A binder for the MoaD/ThiS family protein from Caldilineaceae had to solve two chemical problems at one site. The target presented a strand, Arg19 to Val24, whose exposed backbone called for hydrogen-bond partners. Beside it lay a helix that combined the acidic Asp32 and Glu35 with the nonpolar Ala36, Leu37, Ala39 and Leu40. All structures and outcomes described here were computed, and none was tested by experiment.

Target sequence: MQIPVRLSAALAQISGTPRLQVTVSDGATVADVIEALTALHPDLASRLQRAVPMVAGRHAAPGDRVNDGEEVAFLLPVAGGAR

Starting nanobody: QVQLQQSGGGLVQAGGSLRLSCAASGRTSSIYVVGWFRQAPGKEREFVGGIVLSKDITTYADSVRGRFTISRDDAKATVYLQMNSLKPEDTAVYYCATNDASGRGGGPVAWEIWGQGTQVTVSS

This is the structural model for those sequences.
Amino acid sequence: MQIPVRLSAALAQISGTPRLQVTVSDGATVADVIEALTALHPDLASRLQRAVPMVAGRHAAPGDRVNDGEEVAFLLPVAGGAR
Amino acid sequence: QVQLQQSGGGLVQAGGSLRLSCAASGRTSSIYVVGWFRQAPGKEREFVGGIVLSKDITTYADSVRGRFTISRDDAKATVYLQMNSLKPEDTAVYYCATNDASGRGGGPVAWEIWGQGTQVTVSS
């Protein structure tokens, strides 16, 4: 199944693209997507550990399953809060 | 102890197809990932796509989505990049790369082992 992946601007600068297509087997999880991104973009590894994963616009945990065609986004938290 | 030998490439007209090969030799059982990169003249090298061999997961840059496909032949210890619907913008030297897990790494590592490069030229 094919998973569109969207990266926040900071991550996209490191990867060289804001969007990736990840092909995974059925039953794959957010953690599997993270592992693939980390293995193929080792310079993202530390930032992906801090990133907030989103599936279909909702906050996700690493153990949550991904579904065919459902976007997985990785957002970096804004440092320093609202002030 | 791992070496990558590239083949394929050449000159093709826009809309055409090419398949690049990246054959591994030596201690090939230590290979965890294979990545494809390209570098056009005067530009920085960019990621094209890659495969995580243990999970058979492939990833592609958005610029090649739907046009390029990575596959493998484990009996030949070879990874392929099938490039379809080629555009002049795809003109570059293409490299395959891997890490060497037998080199003491168990986690994510920088790309340590590189093929020699293969020129792909797409004419309009």
């Amino acid at each position: 199944m094919q998973i569109p992946v969207r990266l926040s601007a900071a991550l996209a600068q490191i990867s060289g693209t804001p969007r990736l297509q990840v092909t995974v087997s059925d039953g794959a999880t957010v953690a599997d997507v993270i592992e693939a991104l980390t293995a193929l973009h080792p310079d993202l590894a530390s930032r992906l550990q801090r990133a907030v994963p989103m599936v279909a616009g909702r906050h996700a945990a690493p153990g949550d399953r991904v579904n065919d065609g459902e976007e997985v986004a990785f957002l970096l938290p804004v440092a320093g809060g609202a002030r | 102890q791992v070496q990558l030998q590239q083949s394929g490439g050449g000159l093709v007209q826009a809309g055409g197809s090419l398949r690049l090969s990246c054959a591994a030799s030596g201690r090939t059982s230590s290979i965890y990932v294979v990545g494809w990169f390209r570098q056009a003249p005067g530009k920085e090298r960019e990621f094209v796509g890659g495969i995580v061999l243990s999970k058979d997961i492939t990833t592609y840059a958005d610029s090649v989505r739907g046009r390029f496909t990575i596959s493998r032949d484990d009996a030949k210890a070879t990874v392929y990049l099938q490039m379809n619907s080629l555009k002049p913008e795809d003109t570059a030297v293409y490299y395959c790369a891997t890490n060497d897990a037998s080199g003491r790494g168990g986690g994510p590592v920088a790309w340590e082992i590189w093929g020699q490069g293969t020129q792909v030229t797409v004419s309009s």

Residues were numbered sequentially along each chain, without an antibody numbering scheme. At the start, binder Thr58 and Tyr60 paired with the target strand through backbone hydrogen bonds. Binder Tyr32, Val33, Val52, Ile57 and Trp111 lay against the helix, and Lys55 formed salt bridges with its two acids. Each variant was made from, and compared with, the best design so far, called the parent.

## Variant 1: V52I + T58K

In terms of predicted binding, V52I + T58K was a step backward from the parent. In CDR2, Val52 had rested against target Ala36 and Leu40, while Thr58 had bonded to target Thr23 through both backbone and side chain. The variant could not be placed with confidence. An extra carbon against the helix or the lost hydroxyl might have been responsible, and neither mutation was kept.

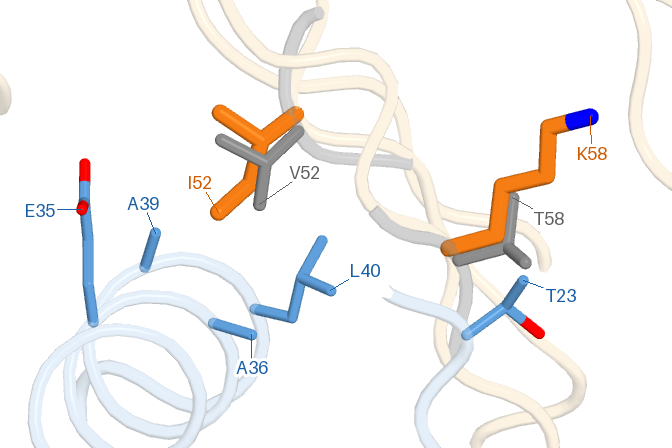
V52I + T58K near target Thr23, Ala36 and Leu40, with old side chains in gray, new ones in orange and target residues in blue. These views use one predicted model apiece and draw its polar contacts as dashes; the text goes by what most predictions agree on, which may be fewer bonds.

## Variant 2: V52I

As a result of V52I alone, predicted affinity decreased, and again no reliable pose emerged. Isoleucine kept the branching and nonpolar character of valine, so size was the likely difficulty: the space beside target Ala36 and Leu40 seemed to have no room for another carbon. This mutation could have accounted for the previous loss without T58K.

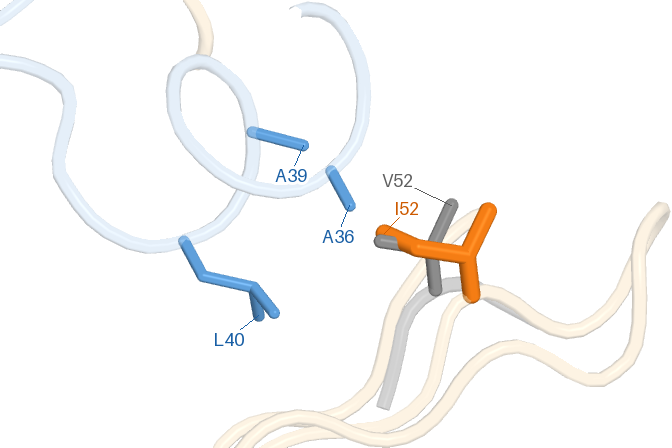
V52I beside target Ala36, Ala39 and Leu40.

## Variant 3: W111Y

With W111Y swapped in, the nanobody was predicted to be a stronger binder. Trp111 in CDR3 had leaned on target Leu40, whereas the tyrosine formed a hydrogen bond to that residue's backbone. Carbonyls near the end of a helix often lack partners within it, and a phenolic hydroxyl probably suited this one. The variant became the parent.

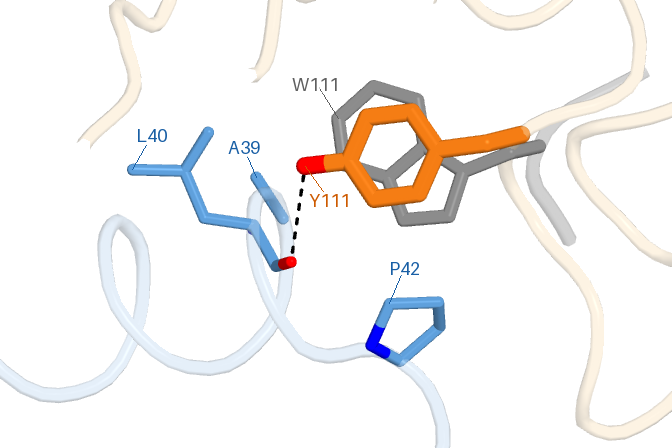
W111Y beside target Ala39, Leu40 and Pro42.

## Variant 4: I51W + P108D

The computed result for I51W + P108D was much weaker binding. Ile51 in CDR2 had only grazed target Leu40, and Pro108 in CDR3 had lain at the fringe of target Pro42 and Asp43. No trustworthy complex was obtained. The bulky indole might have distorted CDR2, or the new carboxylate might have repelled Asp43, but the two effects could not be separated.

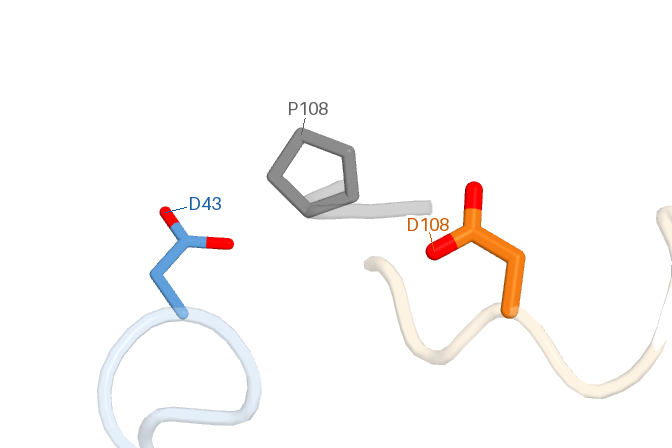
P108D near target Asp43, with the variant laid onto the earlier design's pose.

## Variant 5: V34P + K55I

For predicted binding, V34P + K55I was a long step backward. Val34 in CDR1 had made only marginal contact with target Leu40, while Lys55 in CDR2 had lain along target Glu35 and paired with its charge. The variant found no convincing pose. Isoleucine could not replace the salt bridge, and proline removed a backbone NH that the nanobody's fold may have needed; either could have been costly.

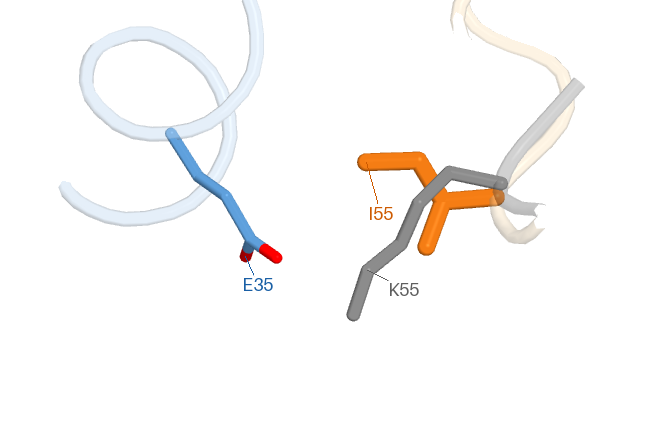
K55I near target Glu35, with the variant superimposed on the earlier design's pose.

## Variant 6: G50S

G50S caused predicted affinity to fall sharply. Gly50 in CDR2 had just reached target Leu40, and with serine there the binding mode became uncertain. So large a penalty for so small a side chain suggested that glycine was valuable for the space it left, or for the backbone shape it allowed.

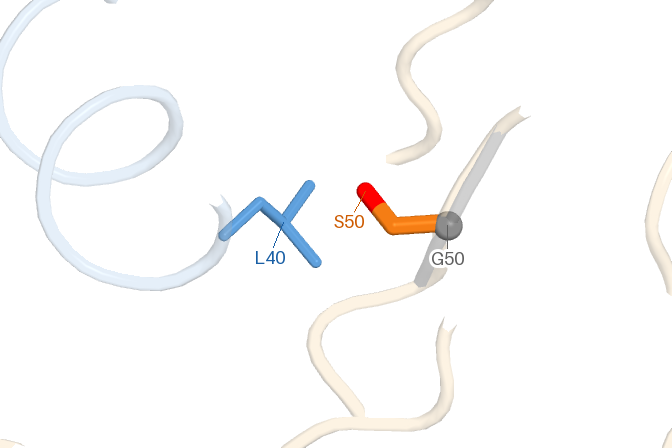
G50S near target Leu40, with the variant laid onto the earlier design's pose.

## Variant 7: P108Q

With P108Q in place, the nanobody was expected to bind about as well as the parent. The proline had brushed target Pro42 and Asp43, and the glutamine brushed Thr38 and Pro42. One faint contact replaced another, so the proline ring appeared dispensable. The parent was retained.

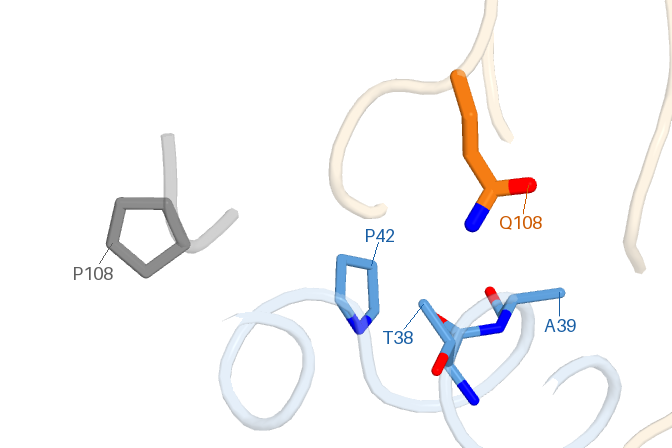
P108Q near target Thr38, Ala39 and Pro42, with the old binder laid onto the new pose.

## Variant 8: T58Y + Y111R

Weaker binding was computed for T58Y + Y111R. Binder Tyr58 preserved the backbone pairing with target Thr23 but lacked threonine's side-chain hydrogen bond. Arg111 made no persistent contact, forfeiting the bond to the backbone of target Leu40. A new contact between binder Thr59 and Leu40 did not compensate. Losing the Tyr111 bond was a plausible cause, although this pair did not isolate it.

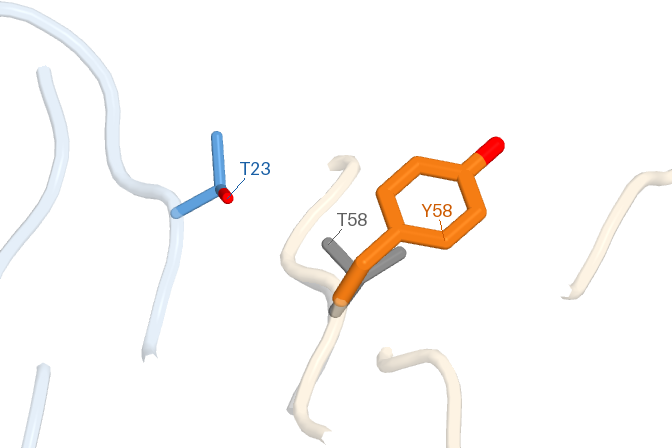
T58Y beside target Thr23.

## Variant 9: I51Y

In predicted binding, I51Y was a setback relative to the parent. Like the isoleucine, the tyrosine hardly met target Leu40, and binder Thr59 again gained contact with that leucine. The contacts did not explain the loss; position 51 may have mattered more for supporting CDR2 than for touching the target.

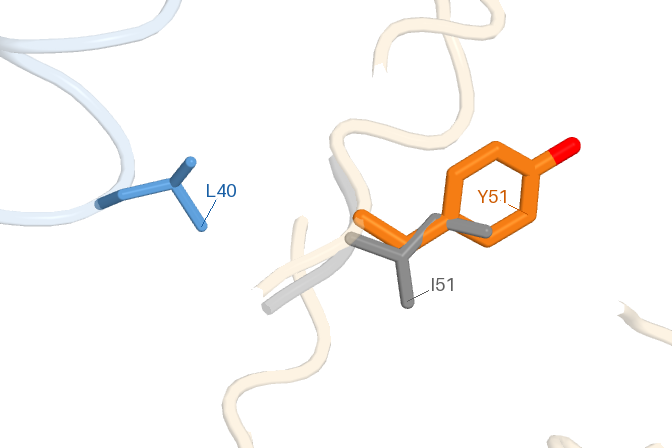
I51Y near target Leu40.

## Variant 10: G50E + I51K

As a result of G50E + I51K, modelled affinity dropped steeply. Both original residues had sat at the margin of target Leu40, and the variant had no dependable pose. Charges are costly to bury beside a leucine, but the earlier serine result suggested that giving position 50 a side chain might have been enough.

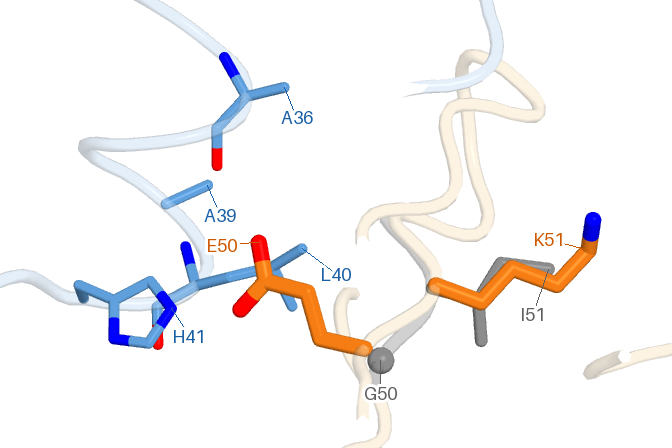
G50E + I51K near target Ala36, Leu40 and His41, with the variant laid onto the earlier design's pose.

## Variant 11: I51L + T58D

Swapping in I51L + T58D gave a much weaker predicted binder. The light touch of Ile51 on target Leu40 and the hydrogen bonds from Thr58 to target Thr23 gave way to an unresolved binding mode. Both mutations removed β-branched residues, which favor extended backbone, and aspartate is a particularly poor strand former. The strand pairing may have suffered, though neither mutation was tested alone.

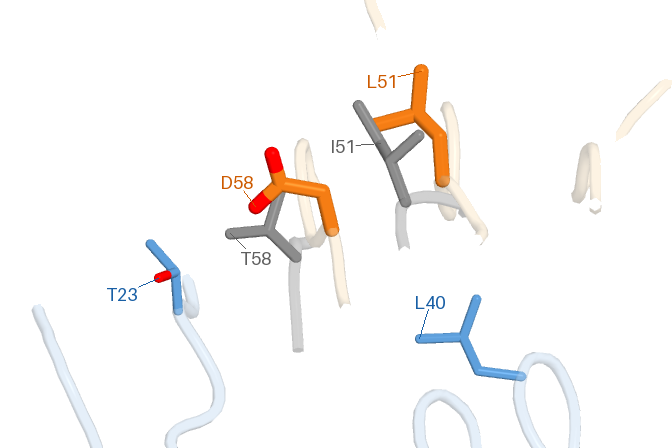
I51L + T58D with target Thr23 and Leu40.

## Variant 12: T59L

The calculation for T59L indicated tighter binding. Thr59 in CDR2 had contacted only target Leu20. Leucine reached Leu20 and Val22 on the strand as well as Leu37 and Leu40 on the helix. A partly polar side chain had thus been replaced by one that probably filled the hydrophobic groove between the two elements. T59L was carried forward.

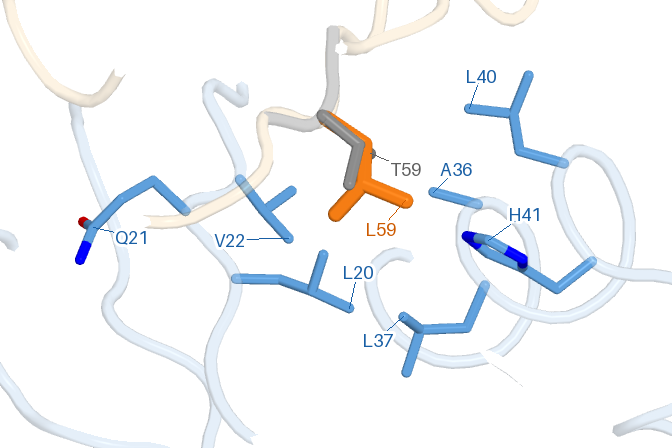
T59L among target Leu20, Val22, Leu37 and Leu40.

## Variant 13: T58K + G107I

In terms of predicted binding, T58K + G107I was an improvement over the parent. Binder position 58 by then held target Thr23 through its backbone alone, and lysine preserved that bond. Neither glycine nor isoleucine at CDR3 position 107 made lasting contact, although binder Ile57 gained a contact with target Asp32. The mutated residues' contacts left the gain unexplained, and neither could be credited alone. Both entered the parent.

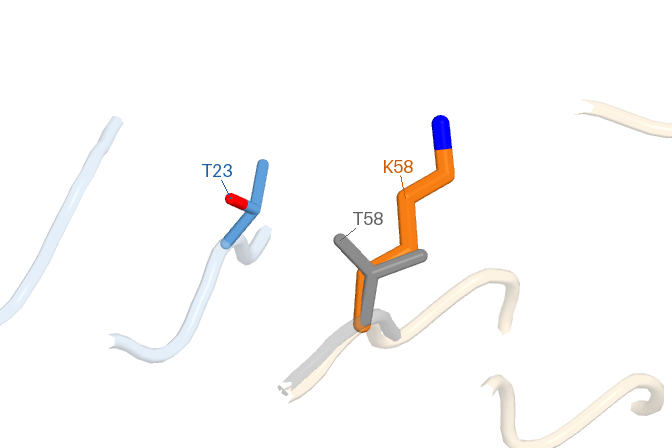
T58K beside target Thr23.

## Variant 14: Y32F

After Y32F, predicted affinity held about steady. Tyr32 in CDR1 had touched target Ala39, but its starting hydrogen bond to target Glu35 was already absent from the parent. Phenylalanine made no stable contact, suggesting that this position contributed little. Tyrosine stayed.

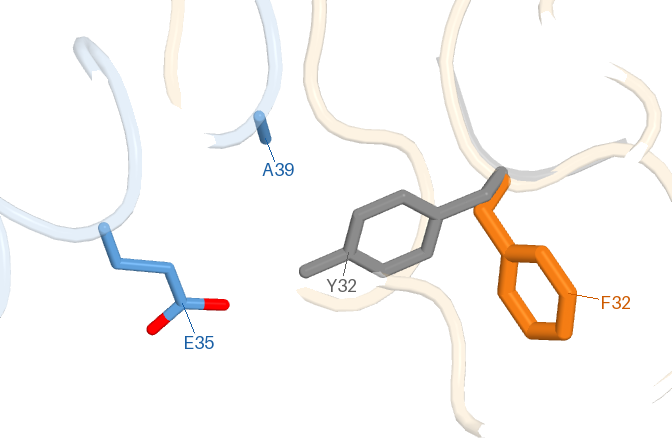
Y32F near target Glu35 and Ala39.

## Variant 15: V33A

With V33A swapped in, the nanobody was predicted to bind much like the parent. Its CDR1 valine had sat against target Ala39 and Leu40, which alanine scarcely reached, and binder Val52 and Ile57 both lost contact with target Ala36. These contacts appeared expendable, perhaps because Leu59 anchored the interface. The mutation was not adopted.

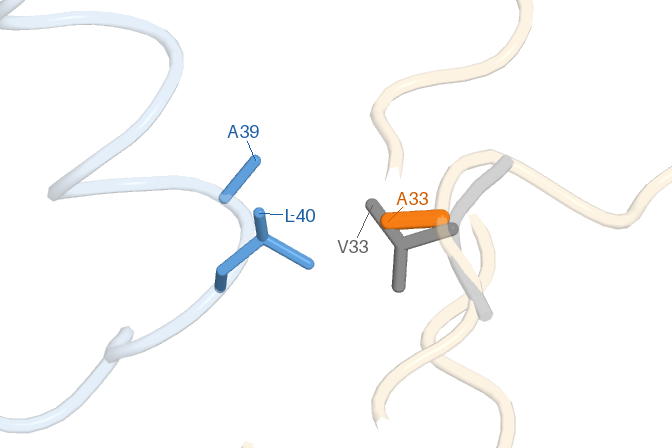
V33A beside target Ala39 and Leu40.

## Variant 16: G50F

Far weaker binding was computed for G50F. A phenyl ring replaced the glycine at the edge of target Leu40, and no credible pose remained. A hydrophobic side chain had fared as poorly as serine, which pointed to a need for space or backbone freedom regardless of polarity.

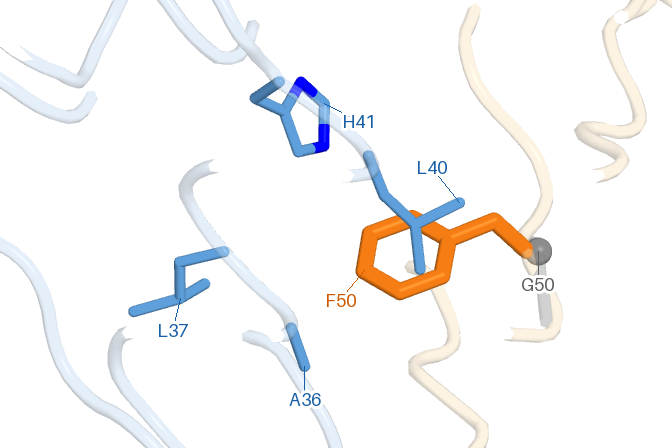
G50F near target Ala36, Leu37, Leu40 and His41, with the variant laid onto the earlier design's pose.

## Variant 17: I57F + L59V

For predicted binding, I57F + L59V was an advance on the parent. Binder Phe57 covered the same target residues as isoleucine: Val24, Asp32 and Ala36. Val59 kept all of leucine's partners and added Ala36. Meanwhile, binder Val52 lost Ala36, and Lys55 lost a salt bridge to Asp32. A broad ring beside a compact, strand-favoring valine may have fitted the groove better, but their contributions were not separated. Both were carried forward.

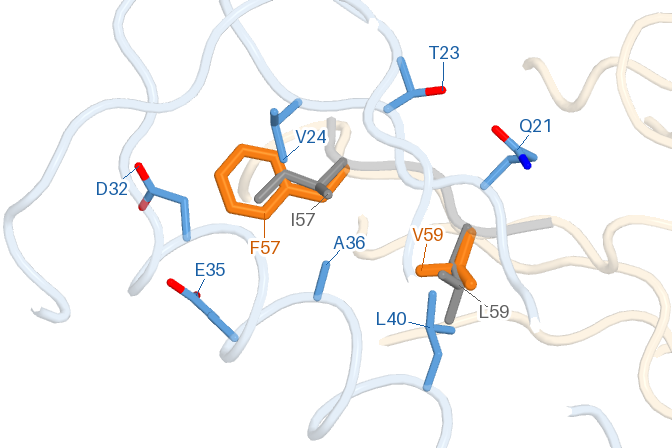
I57F + L59V near target Val24, Asp32, Ala36 and Leu40.

## Variant 18: P108A

P108A left predicted affinity essentially unchanged. Binder Pro108 no longer had a consistent target contact, and alanine made none. As with glutamine, a neutral replacement at this peripheral position seemed to matter little, and proline was retained.

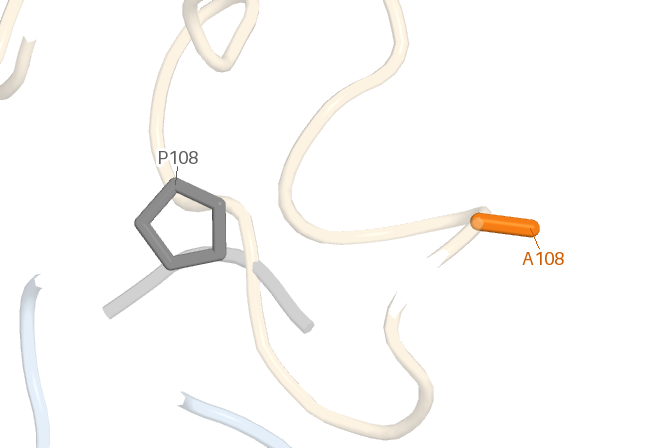
P108A with the old binder laid onto the new pose and no target residue close enough to be drawn.

## What the predictions favored

The best design was variant 17, which differed from the start by I57F + T58K + T59V + G107I + W111Y. It was predicted to bind far better than the starting nanobody, with a confidently modelled interface.

Final sequence: QVQLQQSGGGLVQAGGSLRLSCAASGRTSSIYVVGWFRQAPGKEREFVGGIVLSKDFKVYADSVRGRFTISRDDAKATVYLQMNSLKPEDTAVYYCATNDASGRGGIPVAYEIWGQGTQVTVSS

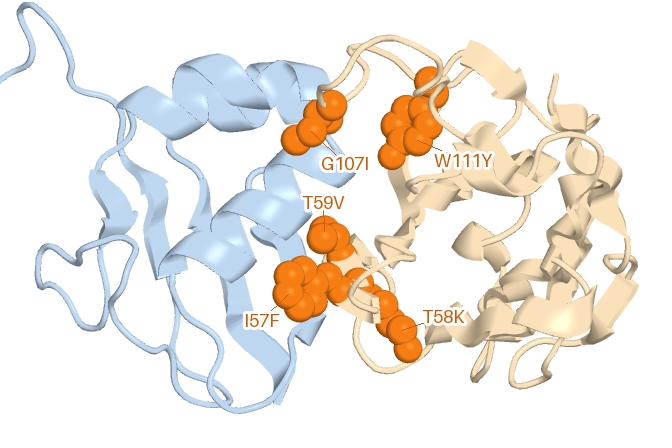
The whole final complex, with the target in pale blue, the binder in pale orange and side chains that differ from the start as orange spheres.

The predictions favored a binder that paired with the target strand and filled the groove beside it. Binder positions 58 and 60 supplied backbone hydrogen bonds to target Thr23 and Gln21, with no need for a hydroxyl at 58. Position 59 called for an aliphatic side chain reaching target Leu20, Val22, Leu37 and Leu40, and the best arrangement combined valine there with phenylalanine at 57. Tyrosine was preferred at 111, where it bonded to the Leu40 backbone. Binder Lys55 opposite target Glu35, and Phe47 against Leu20, Leu40 and His41, completed the core of the interface, though neither was tested alone.

The predictions disfavored every side chain tried at binder Gly50, enlargement of Val52, and every variant that replaced Ile51. Variants with proline at 34 or aspartate at 58 or 108 also fared poorly, but only in combinations that left the cause open. Binder positions 32, 33 and 108 tolerated the neutral substitutions tried, without gain. What this target rewarded most clearly was nonpolar filling of its groove and a hydrogen bond at the end of its helix, with room left around Leu40.